A helical minibinder against GDP-mannose pyrophosphatase

A protein surface of strands and loops poses a mixed chemical problem: exposed hydrocarbon needs covering, while nearby carboxylates and backbone groups need partners to replace the water they lose. Here that surface belongs to GDP-mannose pyrophosphatase from Thermodesulfobacteriota, possibly a single domain of it, and the binder is a 78-residue miniprotein. All structures and binding outcomes are computed predictions, untested by experiment.

Target sequence: MPKKWKLKKSTPLNDYRIFSTKKKSSVSTKDGAVHDFYVVDAPDWVNIIAVTPVGEIVLIKQFRHGTGEVTLEIPGGMVDLGESPVQCARRELLEETGFTSSRWEQIGCVRPNPAFMSNSCYTFLASGCELTSEPSFDTTEDIETLLVSPQEIKRYIREGIIDHCIVIAAFGFYFFGD

Starting binder: MSVKELLKKFKKELKKLEKKAKKIGSSEKNKRLVRWLLRQVNNALKKDSEAVQKEYADALPKFIAKLKKSIEKEEKKK

This is the structural model for those sequences.
């Protein structure tokens, strides 16, 4: 049975606005020696599976600086201070796509990368979504909105057209959850 | 008029508004809105389902009217 290491010290390193880095010095459960581990401290995230009355799902295309690629995703973002995850999810869906819903349910929660990231991503289902406003054009980022059938989404995942791991996890909750 | 024919009518009107926006040097907000609306109409026309096309067609008239009024306001100032 693996045992939890004892944290001895956590040292802040750098702050990069949307995340910070730190060094955790922890006591080995095998030999008692102190080892250093470098971790990313990030705010919690949300994403949204937004479904229209006829069953289409809202996807977005967005340029991602980490990969240098345009990625096919679902709407989402970072939880602001003083904001609950569901409040964040409502705000992000509206801002990015112009869709709104009166029916919200959390359907999952994942750890983006527990090996070195501290945060969670909460997945919400927004049912009966309707286009009620234009999206926010105030950002410098261009976001394209698409409606896609559940069958096409399953194909996109199978064929690697959708390859963002947290997006795939969200669809795991949607397609295989009760 | 079918939903598909209505969407084609919206596309034609939006292309006319796009040309007018270019001619008068419209704001970046209006240029982005006309481009976004053209994307919505084109996405709708790619769909096989009339029910999906109707979701688009029901939503679009208020945005097209808003865009038209905004461009006309900018034209009067020039």

The binder meets the target with its second and third helices and the loop between them. Each mutant is made from, and compared with, the parent sequence, meaning the best design so far.

1. It seems that the Arg32→Glu/Ala51→Met/Lys66→Glu mutant is predicted to bind far less strongly than the parent sequence. No reliable bound arrangement emerges. In the parent, binder Arg32 touches target Phe137 and hydrogen-bonds to its backbone, Ala51 meets target Val54, and Lys66 pairs with target Glu134. Reversing two charges beside an acidic surface is a plausible cause, though the methionine may contribute.

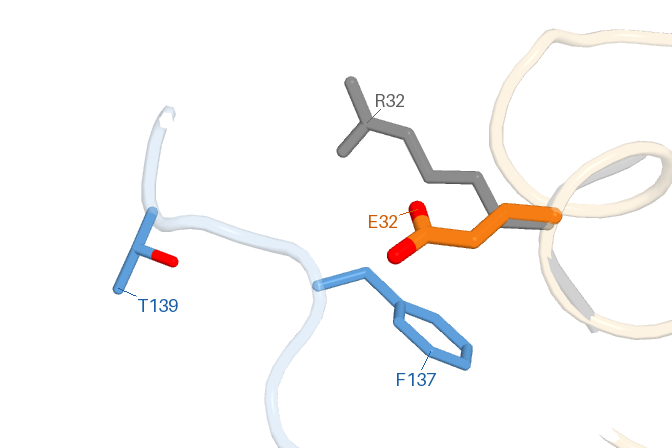
Arg32→Glu, laid onto the parent's pose near target Phe137 and Thr139, with the old side chain gray, the new one orange and target residues blue. These views use one predicted model apiece and draw its polar contacts as dashes; the discussion ignores those that don't recur across predictions.

2. Predicted affinity for the Lys29→Arg mutant goes up. The binder's lysine only grazes target Phe137, whereas arginine forms a salt bridge with target Glu134. Since the charge is unchanged, the gain probably comes from the reach and broad hydrogen-bonding edge of the guanidinium group. Arg29 joins the parent sequence.

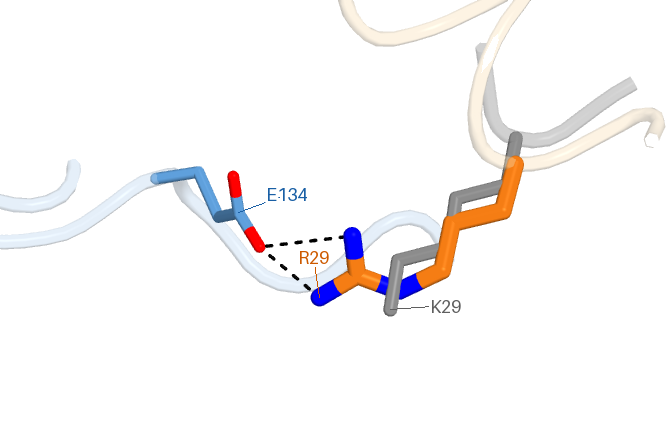
Lys29→Arg with target Glu134.

3. Against the parent sequence, the Glu55→Trp/Tyr56→Ile mutant wins on predicted affinity. Binder Glu55 hydrogen-bonds to target Thr52 and the Val54 backbone; tryptophan gives up those bonds but spreads across target Thr52, Pro53, Val54, Phe99, Glu130 and Leu147. Ile56 keeps the tyrosine's contact with Leu147, while binder Lys62 loses target Thr132. Burying this largely nonpolar patch is the likely benefit, although the swaps are not separated. Both are kept.

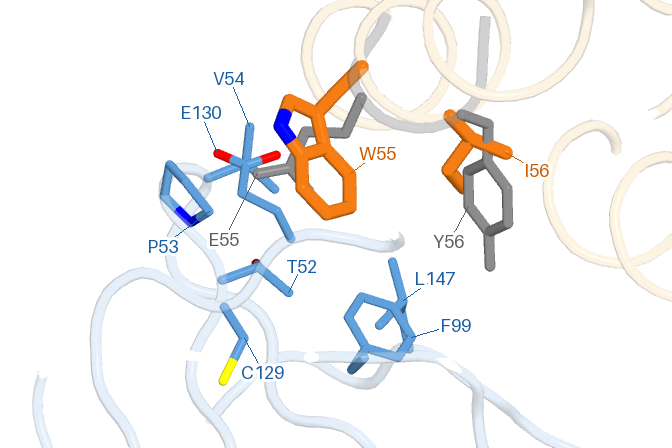
Glu55→Trp/Tyr56→Ile with target Thr52, Pro53, Val54, Phe99, Glu130 and Leu147.

4. The Arg32→Lys/Asn43→Gln mutant seems, in the prediction, to bind more strongly than the parent sequence. Binder Lys32 retains the contact and backbone bond with target Phe137, dropping a bond to the Thr139 backbone. The longer Gln43 still bonds to the target's Thr145 backbone and also reaches Glu144, and binder Lys47 settles against target Leu147. These additions may outweigh the loss, and both swaps carry forward.

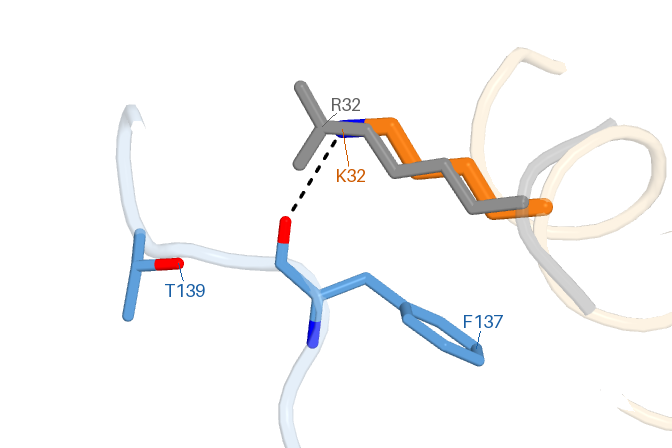
Arg32→Lys with target Phe137 and Thr139.

5. Predicted affinity for the Leu33→Tyr/Val52→Asn mutant falls sharply. Binder Tyr33 touches target Glu134 and Phe137, as leucine does. Asn52 gains a hydrogen bond to target Glu56 but leaves Val54, and binder Lys47 and Trp55 lose side-chain contact with target Leu147 and Glu130, respectively. An exposed hydrogen bond may repay lost nonpolar contact poorly, but these modest changes do not fully explain so large a drop.

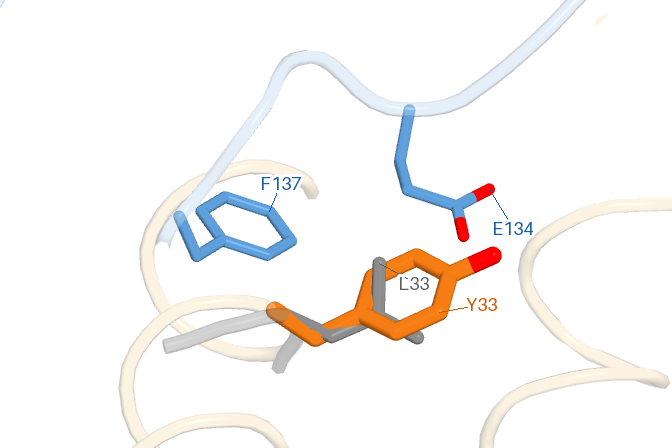
Leu33→Tyr with target Glu134 and Phe137.

6. Against the parent sequence, the Leu33→Lys/Phe63→His mutant loses heavily on predicted affinity. Binder Lys33 stays beside target Glu134 without forming a salt bridge, and leaves Phe137. His63 replaces the phenyl ring's coverage of target Leu131, Thr132 and Ser133 with a bond to the Leu131 backbone. Binder Arg39 and Gln43 also lose target Glu144. Both swaps put polar groups where hydrocarbon covers the target, which probably weakens the interface.

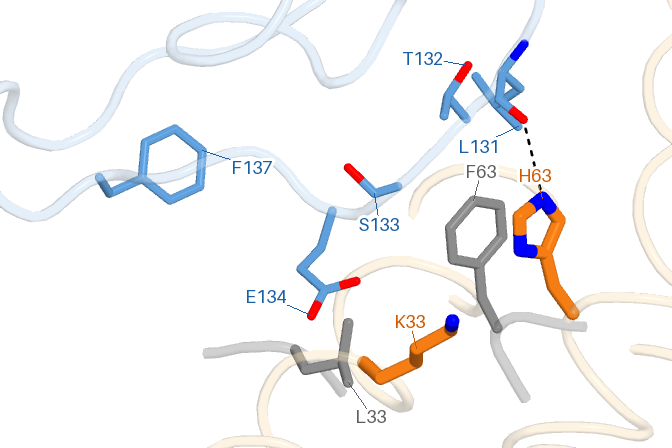
Leu33→Lys/Phe63→His with target Leu131, Thr132, Ser133, Glu134 and Phe137.

7. It appears from the modelling that the Leu33→Ala/Lys47→Arg mutant binds far less strongly than the parent sequence. Binder Ala33 touches target Phe137 but no longer Glu134, which also loses its salt bridge to binder Lys66. Arg47 pairs with target Glu56 and Glu152, yet gives up the lysine's contact and backbone bond with Leu147. An added salt bridge is thus no guarantee of improvement when close fit is lost elsewhere.

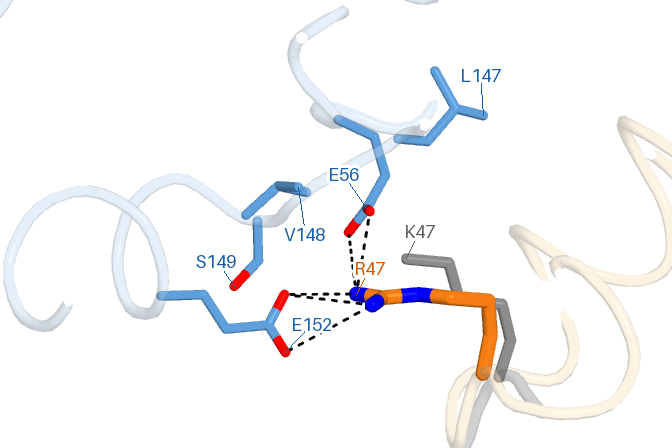
Lys47→Arg with target Glu56, Leu147 and Glu152.

8. Predicted affinity for the Arg29→Asp/Arg39→His/Ile56→Leu mutant drops steeply. The complex cannot be modelled with confidence. In the parent, these binder positions meet target Glu134, Glu144 and Leu147, respectively. Replacing the partner of Glu134 with another carboxylate could turn attraction into repulsion, though the other swaps cannot be cleared.

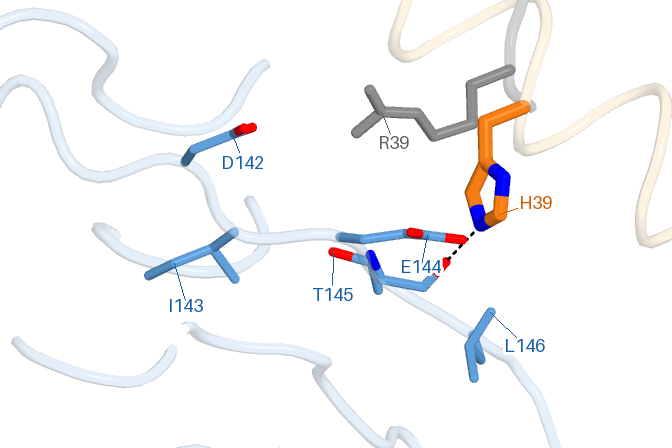
Arg39→His with target Asp142, Glu144 and Thr145.

9. Against the parent sequence, the Ala51→Val/Trp55→Asp mutant loses by a wide margin on predicted affinity. Binder Val51 makes fuller contact with target Val54 than alanine does. Asp55, however, retains only Val54 from the whole patch under the tryptophan. A short, charged side chain, costly to strip of water, is probably a poor cover for this surface.

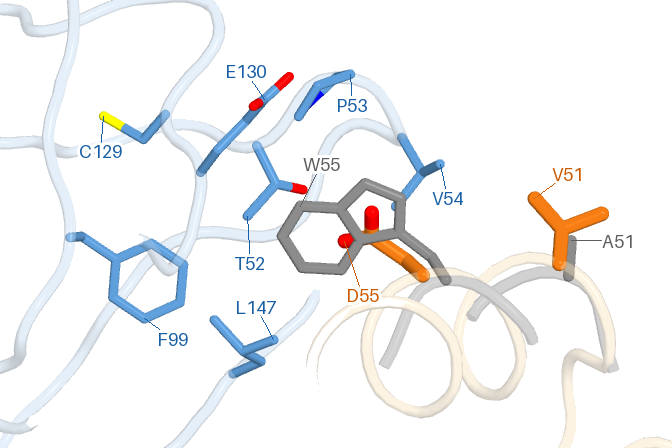
Ala51→Val/Trp55→Asp with target Thr52, Pro53, Val54, Phe99, Glu130 and Leu147.

10. It seems that the Arg39→Trp mutant, as modelled, binds less strongly than the parent sequence. The binder's tryptophan keeps arginine's contact with target Glu144, adds Leu146 and bonds to the Thr145 backbone. Its neighbour Gln43, however, loses its bonds to target Glu144 and Thr145, and binder Lys62 loses one to the target's Leu131 backbone. The bulky ring appears to gain contacts at the expense of other residues.

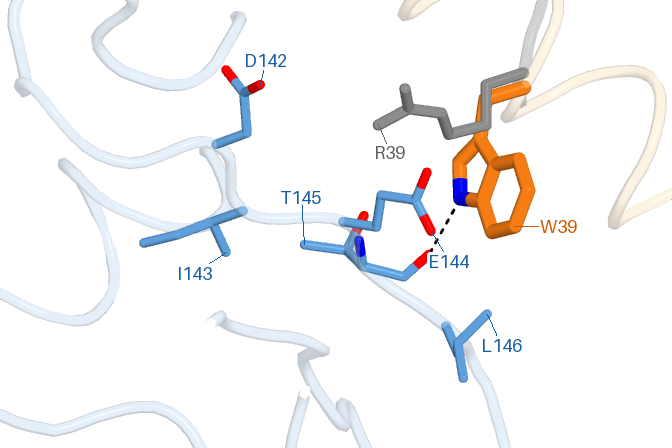
Arg39→Trp with target Glu144, Thr145 and Leu146.

11. Predicted affinity for the Arg39→Asn/Gln40→Leu/Ala51→Lys mutant rises. Binder Asn39 exchanges contact with target Glu144 for a bond to the Thr145 backbone. Gln43 likewise leaves Glu144 and gains a bond to the target's Leu147 backbone. Leu40 just brushes target Leu131, where glutamine has no lasting contact, and Lys51 rests against target Val54. Binder Lys47 and Trp55 lose side-chain contact with Leu147. Amides pairing with the exposed strand backbone may explain the gain, but no swap is isolated; all three enter the parent sequence.

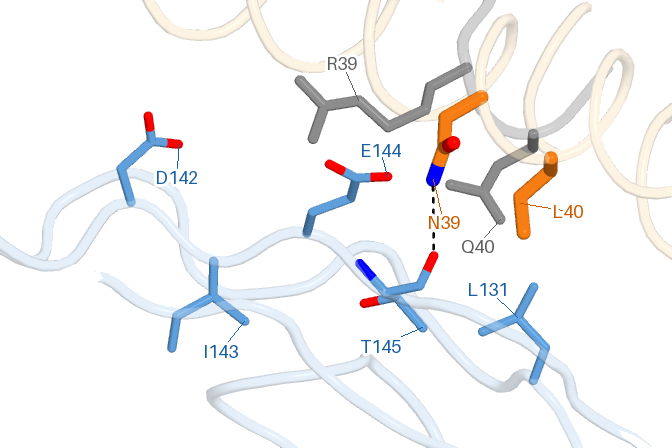
Arg39→Asn/Gln40→Leu with target Leu131, Glu144 and Thr145.

12. Against the parent sequence, the Arg29→Phe/Gln43→Arg mutant loses on predicted affinity. Binder Phe29 lies against target Glu134 and Phe137 but cannot keep the salt bridge. Arg43 pairs with target Glu144, at the price of approaching the target's positive Lys61 and abandoning the Thr145 and Leu147 backbone bonds. Binder Asn39 loses its backbone bond too. The new ion pair seems insufficient compensation.

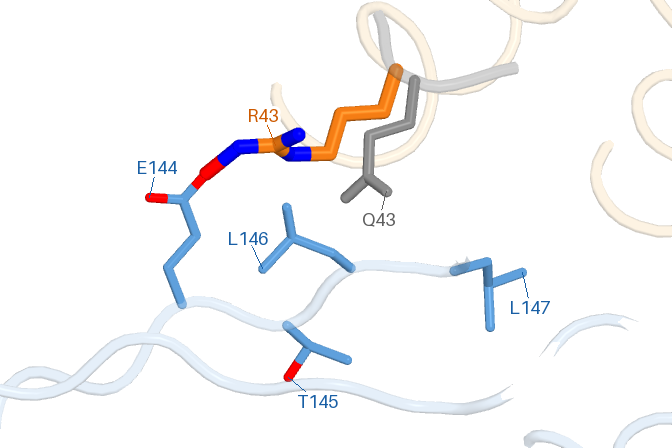
Gln43→Arg with target Glu144, Thr145, Leu146 and Leu147.

13. The Arg29→Leu/Trp36→Asn/Asn39→Tyr mutant seems, by computation, to bind far less strongly than the parent sequence. No dependable complex is found. The swaps remove the binder's Arg29 bridge to target Glu134, the amide that bonds to target Thr145, and the Trp36 ring spanning target Leu131, Glu134, Pro135 and Phe137. Losing that ring is probably costly, but its share is unknown.

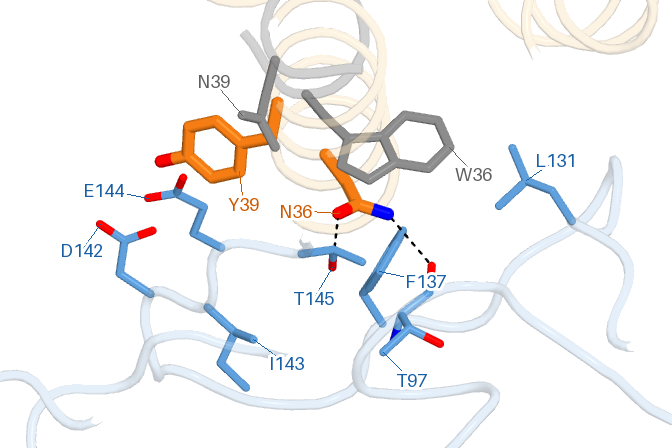
Trp36→Asn/Asn39→Tyr with target Leu131, Phe137, Glu144 and Thr145.

14. Predicted affinity for the Lys47→Tyr/Lys51→Asp/Lys66→Gly mutant goes down greatly. Binder Tyr47 keeps the bond to the target's Leu147 backbone and touches its side chain, but offers target Glu56 a hydrogen bond in place of a salt bridge. Asp51 scarcely reaches target Val54, and Gly66 leaves target Glu134. Lost charge complementarity is a likely cause, and glycine may also loosen the helix.

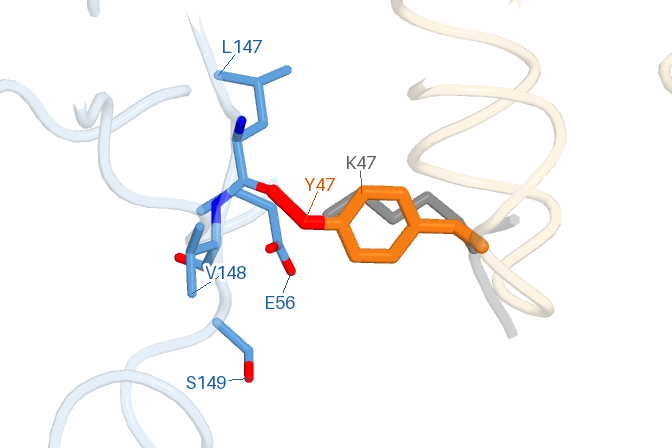
Lys47→Tyr with target Glu56, Leu147 and Val148.

15. Against the parent sequence, the Asn39→Arg/Lys51→Ala/Trp55→Phe mutant roughly ties on predicted affinity. Binder Arg39 trades the bond to target Thr145 for a salt bridge with Asp142 and contact with Glu144, while Ala51 largely withdraws from target Val54. Phe55 covers the same patch as tryptophan and adds target Leu147, and binder Ala59, Lys62 and Phe63 gain contacts along the target's Leu131–Glu134 loop. Either aromatic ring seems workable, though gains and losses may cancel. The parent sequence stays.

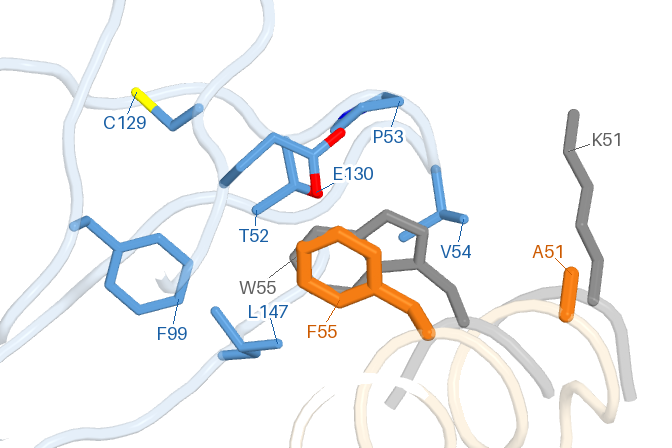
Lys51→Ala/Trp55→Phe with target Thr52, Pro53, Val54, Phe99, Glu130 and Leu147.

16. It seems that the Arg29→Gly/Gln43→Tyr/Lys47→Tyr mutant is predicted to bind far less strongly than the parent sequence. Binder Gly29 loses the bridge to target Glu134. Tyr43 rests on target Leu146 and Leu147 without glutamine's backbone bonds, Tyr47 only skims target Glu56, Leu147 and Val148, and binder Asn39 loses target Thr145. The added rings apparently cannot replace this polar network.

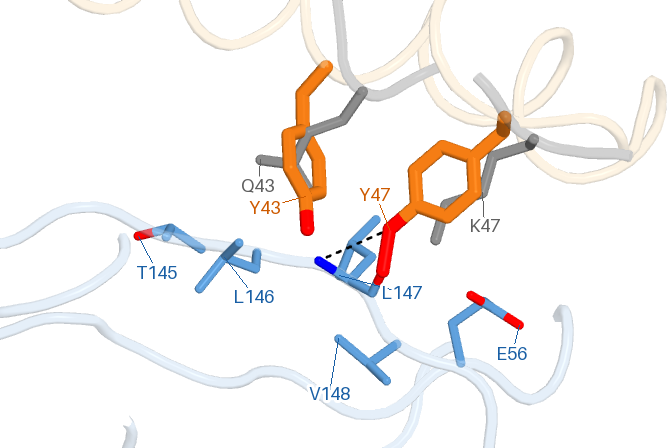
Gln43→Tyr/Lys47→Tyr with target Glu56, Thr145, Leu146, Leu147 and Val148.

The best design is mutant 11, which carries Lys29→Arg/Arg32→Lys/Arg39→Asn/Gln40→Leu/Asn43→Gln/Ala51→Lys/Glu55→Trp/Tyr56→Ile. Its interface is modelled with confidence, and it is predicted to bind far better than the starting binder.

Final binder: MSVKELLKKFKKELKKLEKKAKKIGSSERNKKLVRWLLNLVNQALKKDSEKVQKWIADALPKFIAKLKKSIEKEEKKK

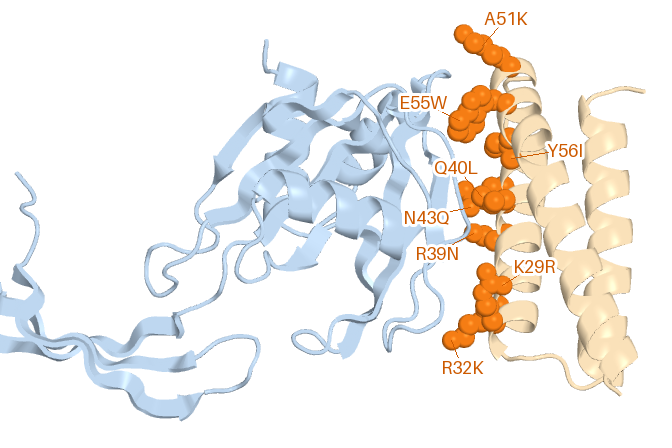
The final complex, with the target pale blue, the binder pale orange and side chains that differ from the start as orange spheres.

The predictions favor aromatic cover in two regions of this target. Binder position 55 suits tryptophan or phenylalanine over the target patch around Pro53, Val54 and Phe99, supported by Val52 and Ile56. Binder Trp36, Leu33 and Phe63 cover the target loop from Leu131 to Phe137. Polar contacts complete the interface: binder Arg29 and Lys66 pair with target Glu134, Lys47 with Glu56, and Lys32 bonds to the Phe137 backbone. Along the target's Thr145–Leu147 strand, the predictions favor glutamine at binder position 43, with asparagine or arginine at 39.

They disfavor acids replacing the binder's basic residues, small or polar replacements for its aromatic rings and Leu33, and bulky rings at 39, 43 or 47 that displace its polar contacts. Only Lys29→Arg and Arg39→Trp are assessed alone, so the other preferences are inferences from combined swaps.